# Fitting a nanobody to the loops of a DUF4936 protein

How can a binder grip a surface made mostly of loops? This site on a DUF4936 domain-containing protein from Neisseriales mixes small nonpolar side chains with polar backbone groups and charges of both signs. A partner must cover the greasy parts without stranding polar atoms away from water. All structures and outcomes here come from a prediction model, and real binding may differ.

Target sequence, possibly one domain of the protein: MTHSLYLYYQVAVPDARLYQTVQALQQELCARCGVSARLLRRRDDPTTWMEVYEGIADDAVFAATLAEAEQRHSIAALSGPRHAEWFQPLDEAGPEP

Starting nanobody sequence: QVQLQESGGGLVQAGGSLRLSCAASGTTSSDYNAGWYRQAPGKERELVASILSNGRTNYADSVKGRFTISRDNAKNTVYLQMNSLKPEDTAVYYCAVAVLVDKRYGEIEAYWGQGTQVTVSS

Predicted starting complex, target first:
């Protein structure tokens, strides 16, 4: 079973460096941790960006790796405060009718 | 076309206060997001504070409790009140605004001021 991390923040004013920095951060995390990553924007509030990481096998290892990489890229200086929410797959018995 | 004029920078002793102003012209609407950014020598520009058109605010951890962003819609002006200033707050401060030009596609146009120097001496 793998977990997912949804990490969001408010980008009140776009900065071209933020998009490039997130891409570099996500490429690094994909290479180091074997996760898949996406960058999304909330449809009804385009100032809300969300980084999505899926396929996380070890939450503590990924969180430590992410924190170290965020510091090296100085991403909080571009994104502002970053908010993380952890998710796991729902336990289902089968499709609902 | 939105144009921004910053003012209020200068030299101040540590522990002092300054208020930065950013007057926006070229729009008659207050339906924009705004932010203050700063760049110290040899460092990358960083977010200091932001305020959305709906009034929600965000602050960098390094300035929480000391800085306050606000706006006056009648004057079309965004403010940054900086209290308890420290030498590490020394930087060029930039005002920026973003206007949503196409909500269906999330197209945003951003406008930046030329910057105002803030120097905090110890």
């Amino acid at each position: 079973m793998t977990h997912s991390l949804y990490l969001y923040y408010q980008v009140a004013v776009p900065d071209a460096r933020l998009y490039q920095t997130v891409q570099a951060l996500q490429q690094e995390l994909c290479a180091r941790c074997g996760v898949s990553a996406r960058l999304l924007r909330r449809r009804d509030d385009p100032t809300t960006w969300m980084e999505v990481y899926e396929g996380i096998a070890d939450d503590a290892v990924f969180a430590a790796t992410l924190a170290e990489a965020e510091q090296r890229h100085s991403i909080a200086a571009l994104s502002g405060p970053r908010h993380a929410e952890w998710f796991q797959p729902l336990d289902e018995a089968g499709p609902e009718p | 076309q939105v144009q921004l004029q910053e003012s209020g920078g200068g030299l101040v002793q540590a522990g002092g206060s300054l208020r930065l102003s950013c007057a926006a012209s070229g729009t008659t609407s207050s339906d924009y997001n705004a932010g203050w950014y700063r760049q110290a020598p040899g460092k990358e520009r960083e977010l200091v504070a932001s305020i959305l058109s709906n009034g929600r605010t965000n602050y960098a951890d390094s300035v929480k409790g000391r800085f306050t962003i606000s706006r006056d819609n009648a004057k079309n002006t965004v403010y940054l009140q900086m209290n308890s200033l420290k030498p590490e707050d020394t930087a060029v401060y930039y005002c920026a605004v973003a206007v949503l030009v196409d909500k269906r596609y999330g197209e945003i146009e951003a406008y930046w001021g030329q910057g105002t120097q803030v120097t905090v001496s110890s």

Numbering runs sequentially along each chain, with no antibody scheme. Every swap is in the nanobody, whose binding loops are CDR1, CDR2 and CDR3.

In the starting model, nanobody Y37, A96, A98 and W112 gather around target V13, while N33 and L52 rest against target A12. Framework residues E44 and R45 form salt bridges with target R17 and D15, respectively.

## 1. N58S and G106L

Problem: What happens when N58S shortens a CDR2 side chain and G106L adds one in CDR3?

Solution: Predicted binding is improved. Position 58 trades a faint contact with target Q10 for one with P81. G106 offered a backbone hydrogen bond to target R41, whereas leucine lies against P46. Nanobody Y37 stops packing against target V13. Covering the nonpolar proline ring plausibly helps, though neither swap is tested alone. Both carry forward.

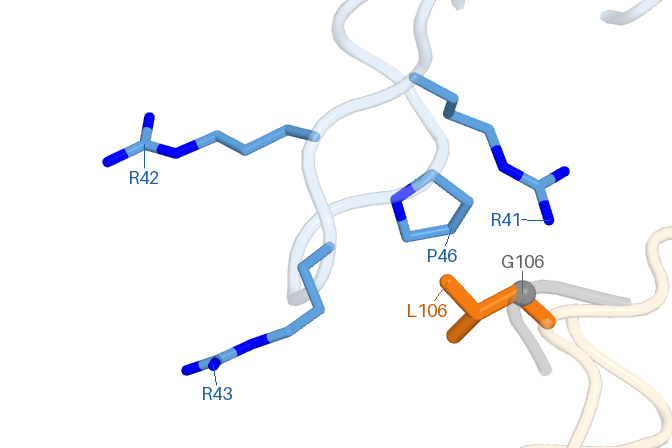
G106L near target R41, R43 and P46, with the old residue in gray, the new in orange and target residues in blue. Here and below, any dashes link polar atoms that lie close in one sampled model; the text goes by what most predictions agree on, which may be fewer bonds.

## 2. N33S and G35K

Problem: How does CDR1 respond to the smaller N33S together with the long, charged G35K?

Solution: Predicted binding is sharply reduced, and the model cannot place the nanobody reliably. N33 had packed against target A12 and hydrogen-bonded to its backbone, while G35 grazed V13. Serine may fall short, or lysine may crowd the valine. The pair is dropped.

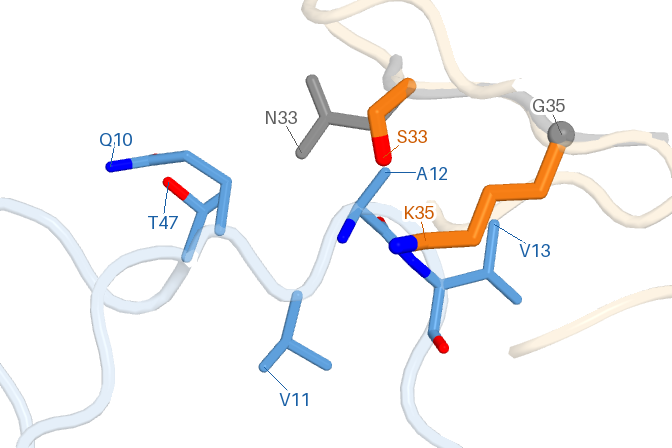
N33S and G35K laid onto the earlier design's pose, near target V11, A12 and V13.

## 3. S58Y and Y105H

Problem: What follows from adding a ring in CDR2 with S58Y and shrinking one in CDR3 with Y105H?

Solution: The pair is predicted to be severely damaging, leaving no dependable binding geometry. S58 only brushed target P81, as Y105 did R41. Such light contacts do not explain the loss, and neither swap is kept.

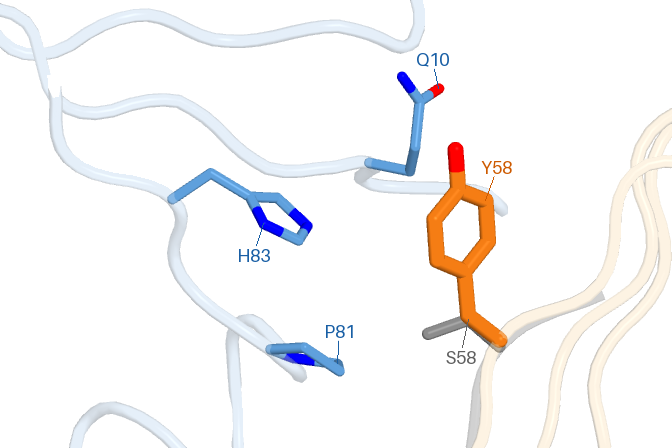
S58Y near target Q10, P81 and H83.

## 4. L52E, Y105M and L106F

Problem: How does a charge in CDR2, L52E, combine with Y105M and L106F in CDR3?

Solution: Predicted binding is greatly reduced, with the docking uncertain. L52 had covered target A12, Y105 skimmed R41 and L106 lay on P46. A carboxylate is a poor chemical match for alanine's methyl group, but any of the three swaps could contribute. All are discarded.

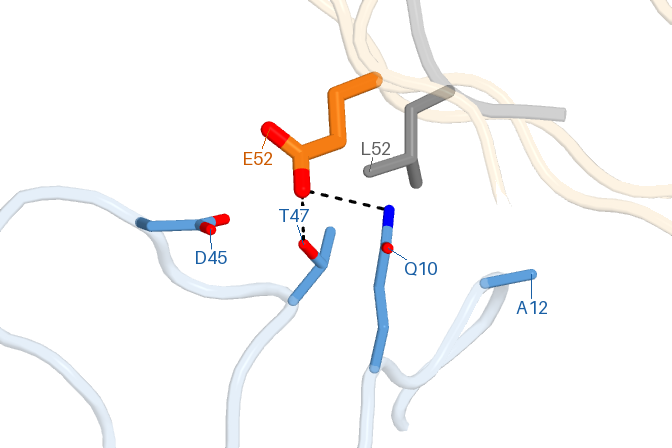
L52E near target Q10, A12, D45 and T47.

## 5. A98P and L106R

Problem: What does CDR3 make of a rigid ring, A98P, and a positive charge, L106R?

Solution: This candidate is predicted to be damaging. A98 packed against target V13, but proline merely grazes A12, V13 and P14. R106 hydrogen-bonds to the target's R43 backbone and gives up leucine's contact with P46. One polar bond apparently cannot repay the lost packing, so the best design so far stands.

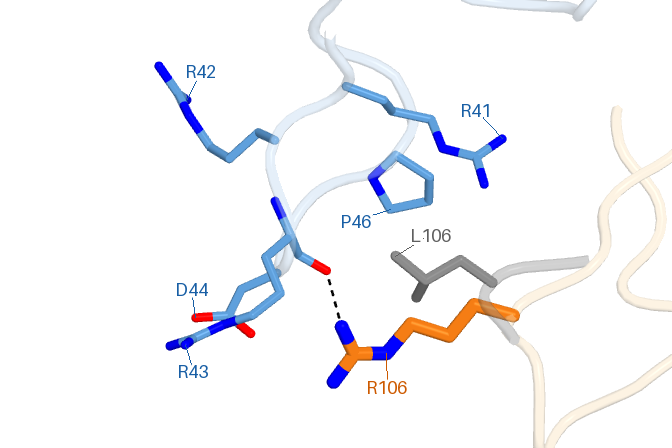
L106R near target R41, R43, D44 and P46.

## 6. I108Y

Problem: What is the effect of I108Y, which puts an aromatic ring in place of a branched CDR3 side chain?

Solution: The swap is predicted to be advantageous. Both residues touch target P14 and P46, but tyrosine's flat face may suit proline rings better. Elsewhere, nanobody S50 gains a hydrogen bond to target Q10 and L106 reaches target D44, while N33 loses its bond to the target's A12 backbone. Y108 carries forward.

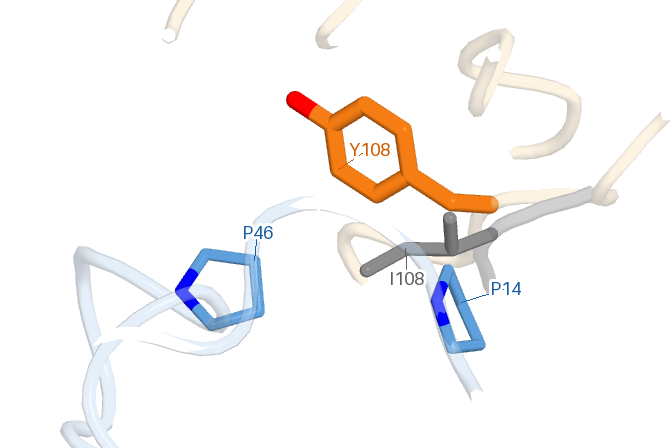
I108Y beside target P14 and P46.

## 7. N33M and L106Y

Problem: How do two larger side chains fare, N33M in CDR1 and L106Y in CDR3?

Solution: Predicted binding is heavily reduced, and no trustworthy arrangement emerges. N33 sat against target A12. L106 lay on target D44 and P46, its backbone hydrogen-bonded to R41. Extra bulk could disturb either patch, and the pair is set aside.

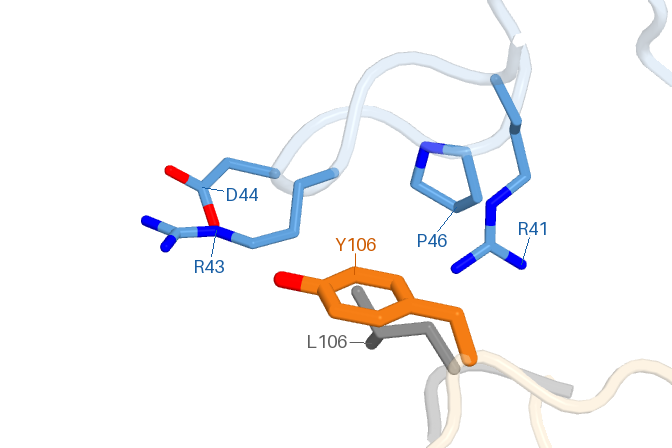
L106Y near target R41, D44 and P46.

## 8. I51V and L52Q

Problem: What happens in CDR2 when I51V removes a carbon and L52Q introduces an amide?

Solution: Together they are predicted to be strongly damaging, with the nanobody's position left in doubt. I51 had little contact with target A12, whereas L52 nestled against Q10, A12 and T47. Losing that nonpolar cover is the likelier cause, though it is not isolated. Neither swap stays.

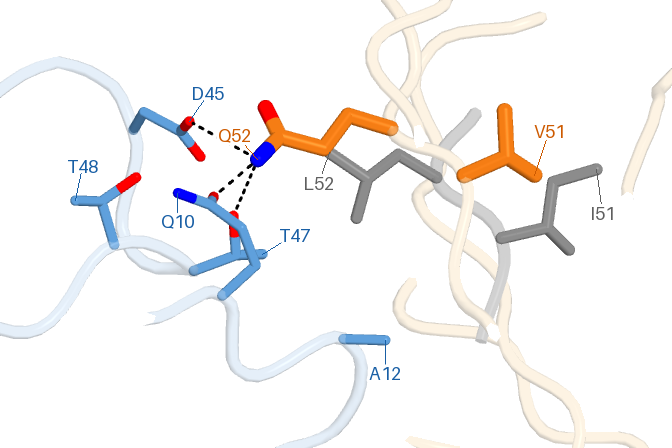
L52Q and I51V near target Q10, A12 and T47.

## 9. L106Y

Problem: What does the CDR3 swap L106Y do by itself?

Solution: Predicted binding is reduced, so leucine stays. Tyrosine still lies against target D44 and P46, but the backbone hydrogen bond to R41 disappears, perhaps because the ring shifts the loop. The loss is milder than for candidate 7, suggesting that N33M added harm there.

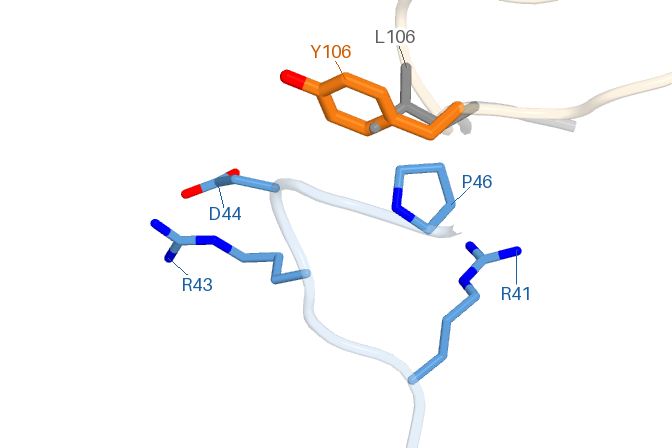
L106Y alone, near target R41, D44 and P46.

## 10. A96V and V97Q

Problem: How does the base of CDR3 take the branched A96V and the polar V97Q?

Solution: The combination is predicted to be very damaging and is dropped. V96 packs against target V13 as alanine did, while Q97 loses valine's slight touch there. Nanobody N33 regains its bond to the target's A12 backbone, but Y105 loses a backbone bond to target R41. These modest shifts do not fully explain so large a loss.

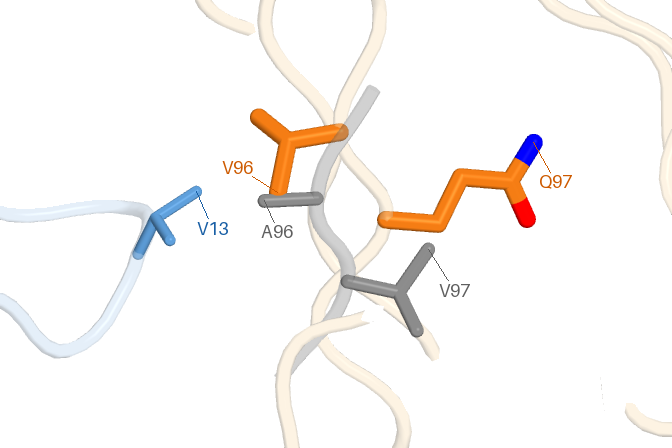
A96V and V97Q beside target V13.

## 11. S50R and Y105R

Problem: What comes of two arginines, S50R in CDR2 and Y105R in CDR3?

Solution: Predicted binding is steeply reduced, and the model settles on no convincing complex. S50 had hydrogen-bonded to target Q10, and Y105's backbone to R41. Arginine may be too long for position 50, or be repelled by the target's positive charges at 105. Both are discarded.

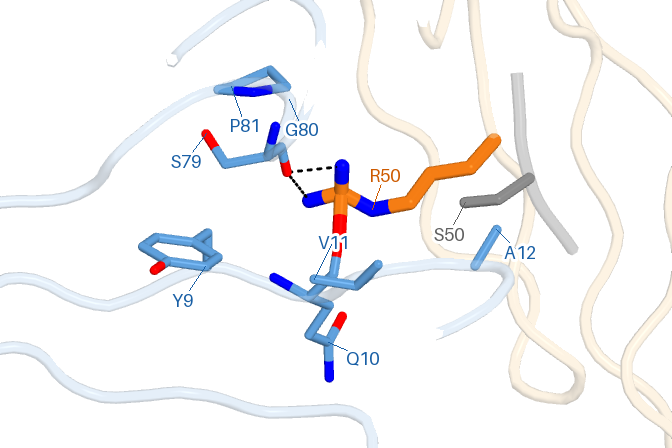
S50R near target Q10, V11, A12 and P81.

## 12. A96L

Problem: What does A96L, a larger nonpolar side chain in CDR3, do alone?

Solution: It is predicted to be severely damaging, with no reliable placement on the target. Alanine already touched target V13, so leucine probably overfills the space. That reading also fits the candidate carrying valine here. A96 remains.

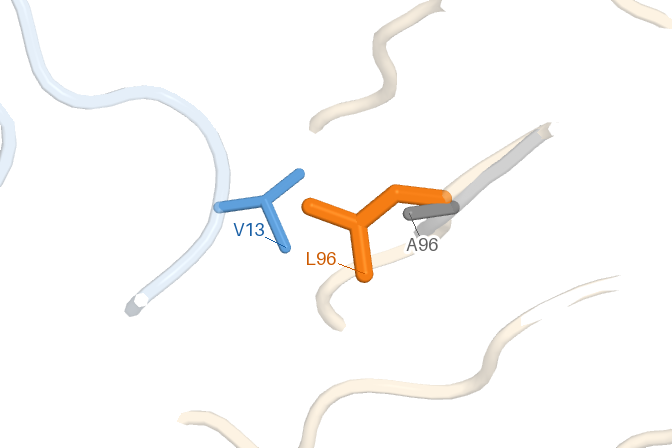
A96L laid onto the earlier design's pose, beside target V13.

## 13. Y59F, Y105R and L106Q

Problem: What if Y59F removes a CDR2 hydroxyl while Y105R and L106Q make CDR3 more polar?

Solution: Predicted binding is reduced, and the trio is dropped. Position 59 still grazes target P81, and both CDR3 positions keep their backbone bonds to R41. Q106 retains target P46 but loses D44, while nanobody S50 and L52 let go of target Q10. These losses may explain the decline. Since the complex holds with R105, S50R becomes the stronger suspect in candidate 11.

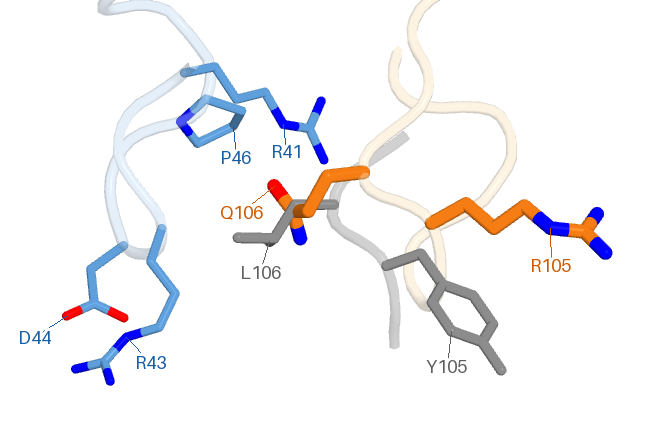
L106Q and Y105R near target R41, D44 and P46.

## 14. L52F, S58Q and R104D

Problem: How do the larger L52F and S58Q in CDR2 work with the charge reversal R104D in CDR3?

Solution: Predicted binding is improved. F52 keeps leucine's contacts with target Q10, A12 and T47 and adds V11. Where serine only skimmed the surface, Q58 hydrogen-bonds to the target's Q10 backbone and packs against P81. Nanobody S50 loses its bond to Q10, and position 104 has no lasting contact before or after. The fuller CDR2 fit is the likely benefit, though no swap is isolated. All three carry forward.

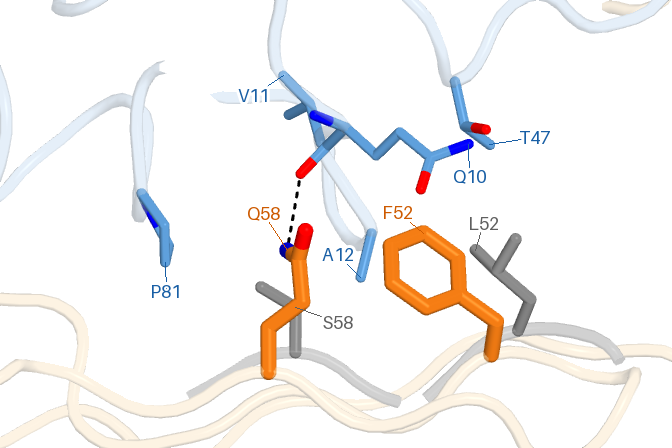
L52F and S58Q near target Q10, V11, A12, T47 and P81.

## 15. G35M and S50R

Problem: What happens when two small residues grow, through G35M in CDR1 and S50R in CDR2?

Solution: The pair is predicted to be highly damaging, and the docking becomes uncertain. G35 lightly touched target V13, and S50 did the same at A12. Light contact need not mean spare room: long side chains may collide with this loop, as candidates 2 and 11 also suggest. Neither is kept.

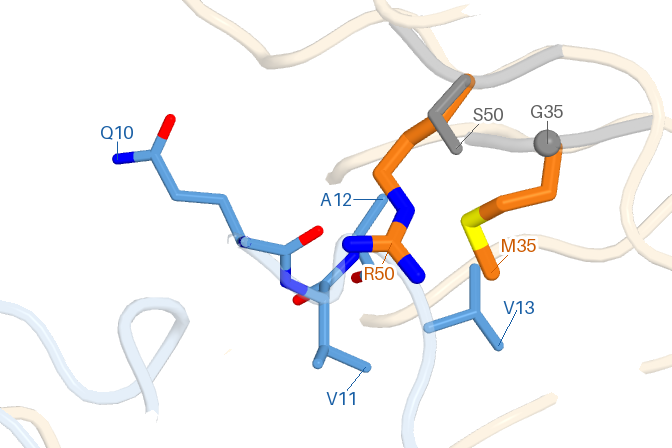
S50R and G35M laid onto the earlier design's pose, near target Q10, A12 and V13.

## 16. F52S and R56N

Problem: How does CDR2 fare with the shorter side chains of F52S and R56N?

Solution: Predicted binding is greatly reduced. F52 spanned target Q10, V11, A12 and T47, and R56 hydrogen-bonded to Q10. Neither replacement keeps a stable contact, presumably for lack of reach. The best design so far is retained.

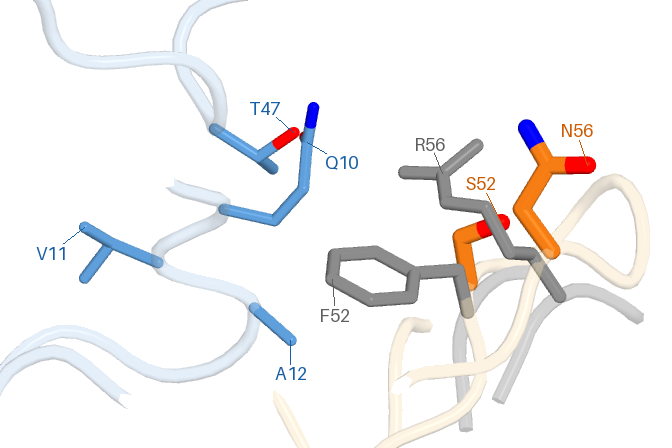
F52S and R56N near target Q10, V11, A12 and T47.

## 17. G35S and A96P

Problem: What results from adding a hydroxyl in CDR1 with G35S and a ring in CDR3 with A96P?

Solution: The pair is predicted to be advantageous. Glycine only grazed target V13, but S35 packs against it and hydrogen-bonds to its backbone. P96 preserves alanine's contact with V13. Nanobody Y37 now bonds to the target backbone at V13 and D15 and packs against D15. Compact residues seem to fit where longer ones did not, though the credit cannot be divided. Both carry forward.

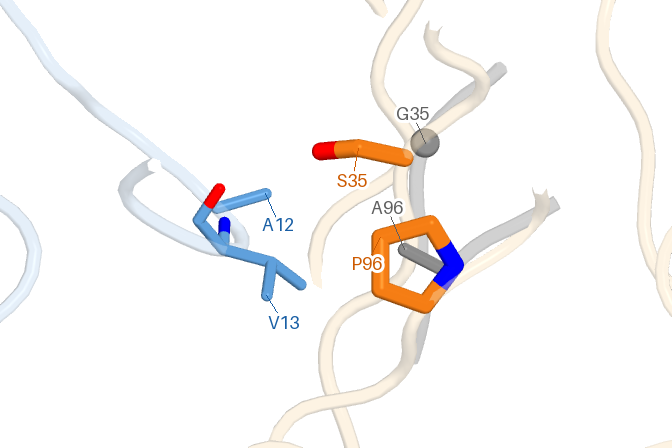
G35S and A96P beside target A12 and V13.

## 18. F52L and Y105P

Problem: What follows from restoring leucine in CDR2 with F52L while stiffening CDR3 with Y105P?

Solution: Predicted binding is sharply reduced. Of phenylalanine's target contacts, L52 keeps only A12, and P105 loses tyrosine's faint touch on R41. Nanobody N33 regains its bond to the target's A12 backbone, but S35 stops packing against V13 and Y37 loses its bonds to the V13 and D15 backbone. Either swap could have unsettled the interface, and both are dropped.

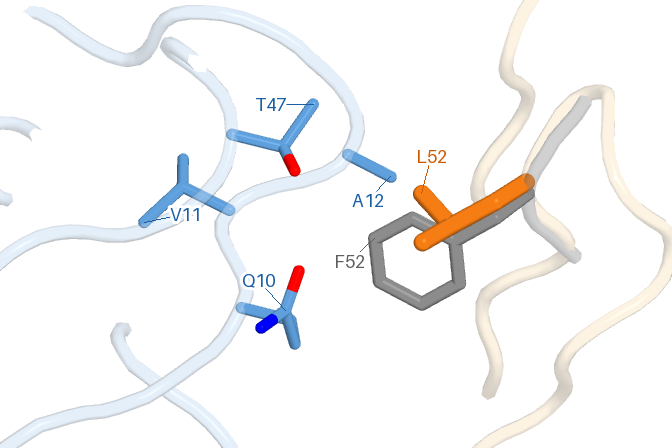
F52L near target Q10, V11, A12 and T47.

## The resulting design

Candidate 17 is the best overall, with a confidently modelled interface and predicted binding greatly improved over the start. It carries G35S, L52F, N58Q, A96P, R104D, G106L and I108Y.

Final nanobody sequence: QVQLQESGGGLVQAGGSLRLSCAASGTTSSDYNASWYRQAPGKERELVASIFSNGRTQYADSVKGRFTISRDNAKNTVYLQMNSLKPEDTAVYYCPVAVLVDKDYLEYEAYWGQGTQVTVSS

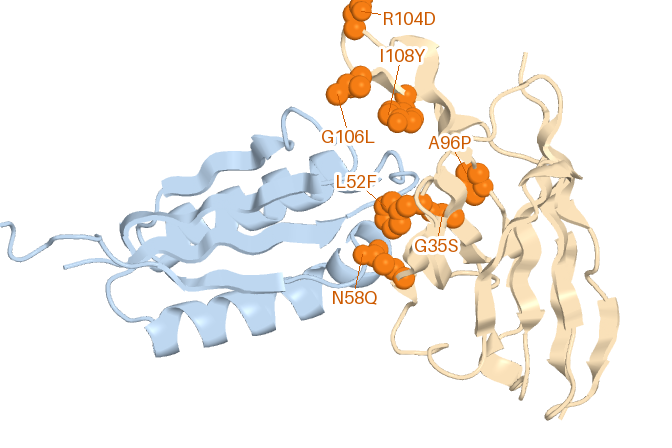
The final complex, with the target in pale blue, the nanobody in pale orange and side chains that differ from the start as orange spheres.

## What this target wants

The predictions favor a close fit along the target loop from Q10 to D15. Around target V13, that means compact nanobody residues, S35, P96 and A98, with S35 and Y37 hydrogen-bonding to the target backbone. Around target Q10 to A12, they favor a broad nonpolar ring at nanobody position 52, N33 alongside, and polar side chains long enough to reach Q10, as R56 and Q58 do.

Target P46 is best covered by nanobody L106 and Y108. The framework keeps its salt bridges, E44 to target R17 and R45 to target D15, and L47's backbone bond to target A77, although no swap tests these.

The clearest things to avoid, each predicted to be damaging alone, are leucine at nanobody position 96 and tyrosine at 106. Combined swaps also argue, less directly, against long side chains at 35 and 50, replacing N33, and small or polar residues at 52.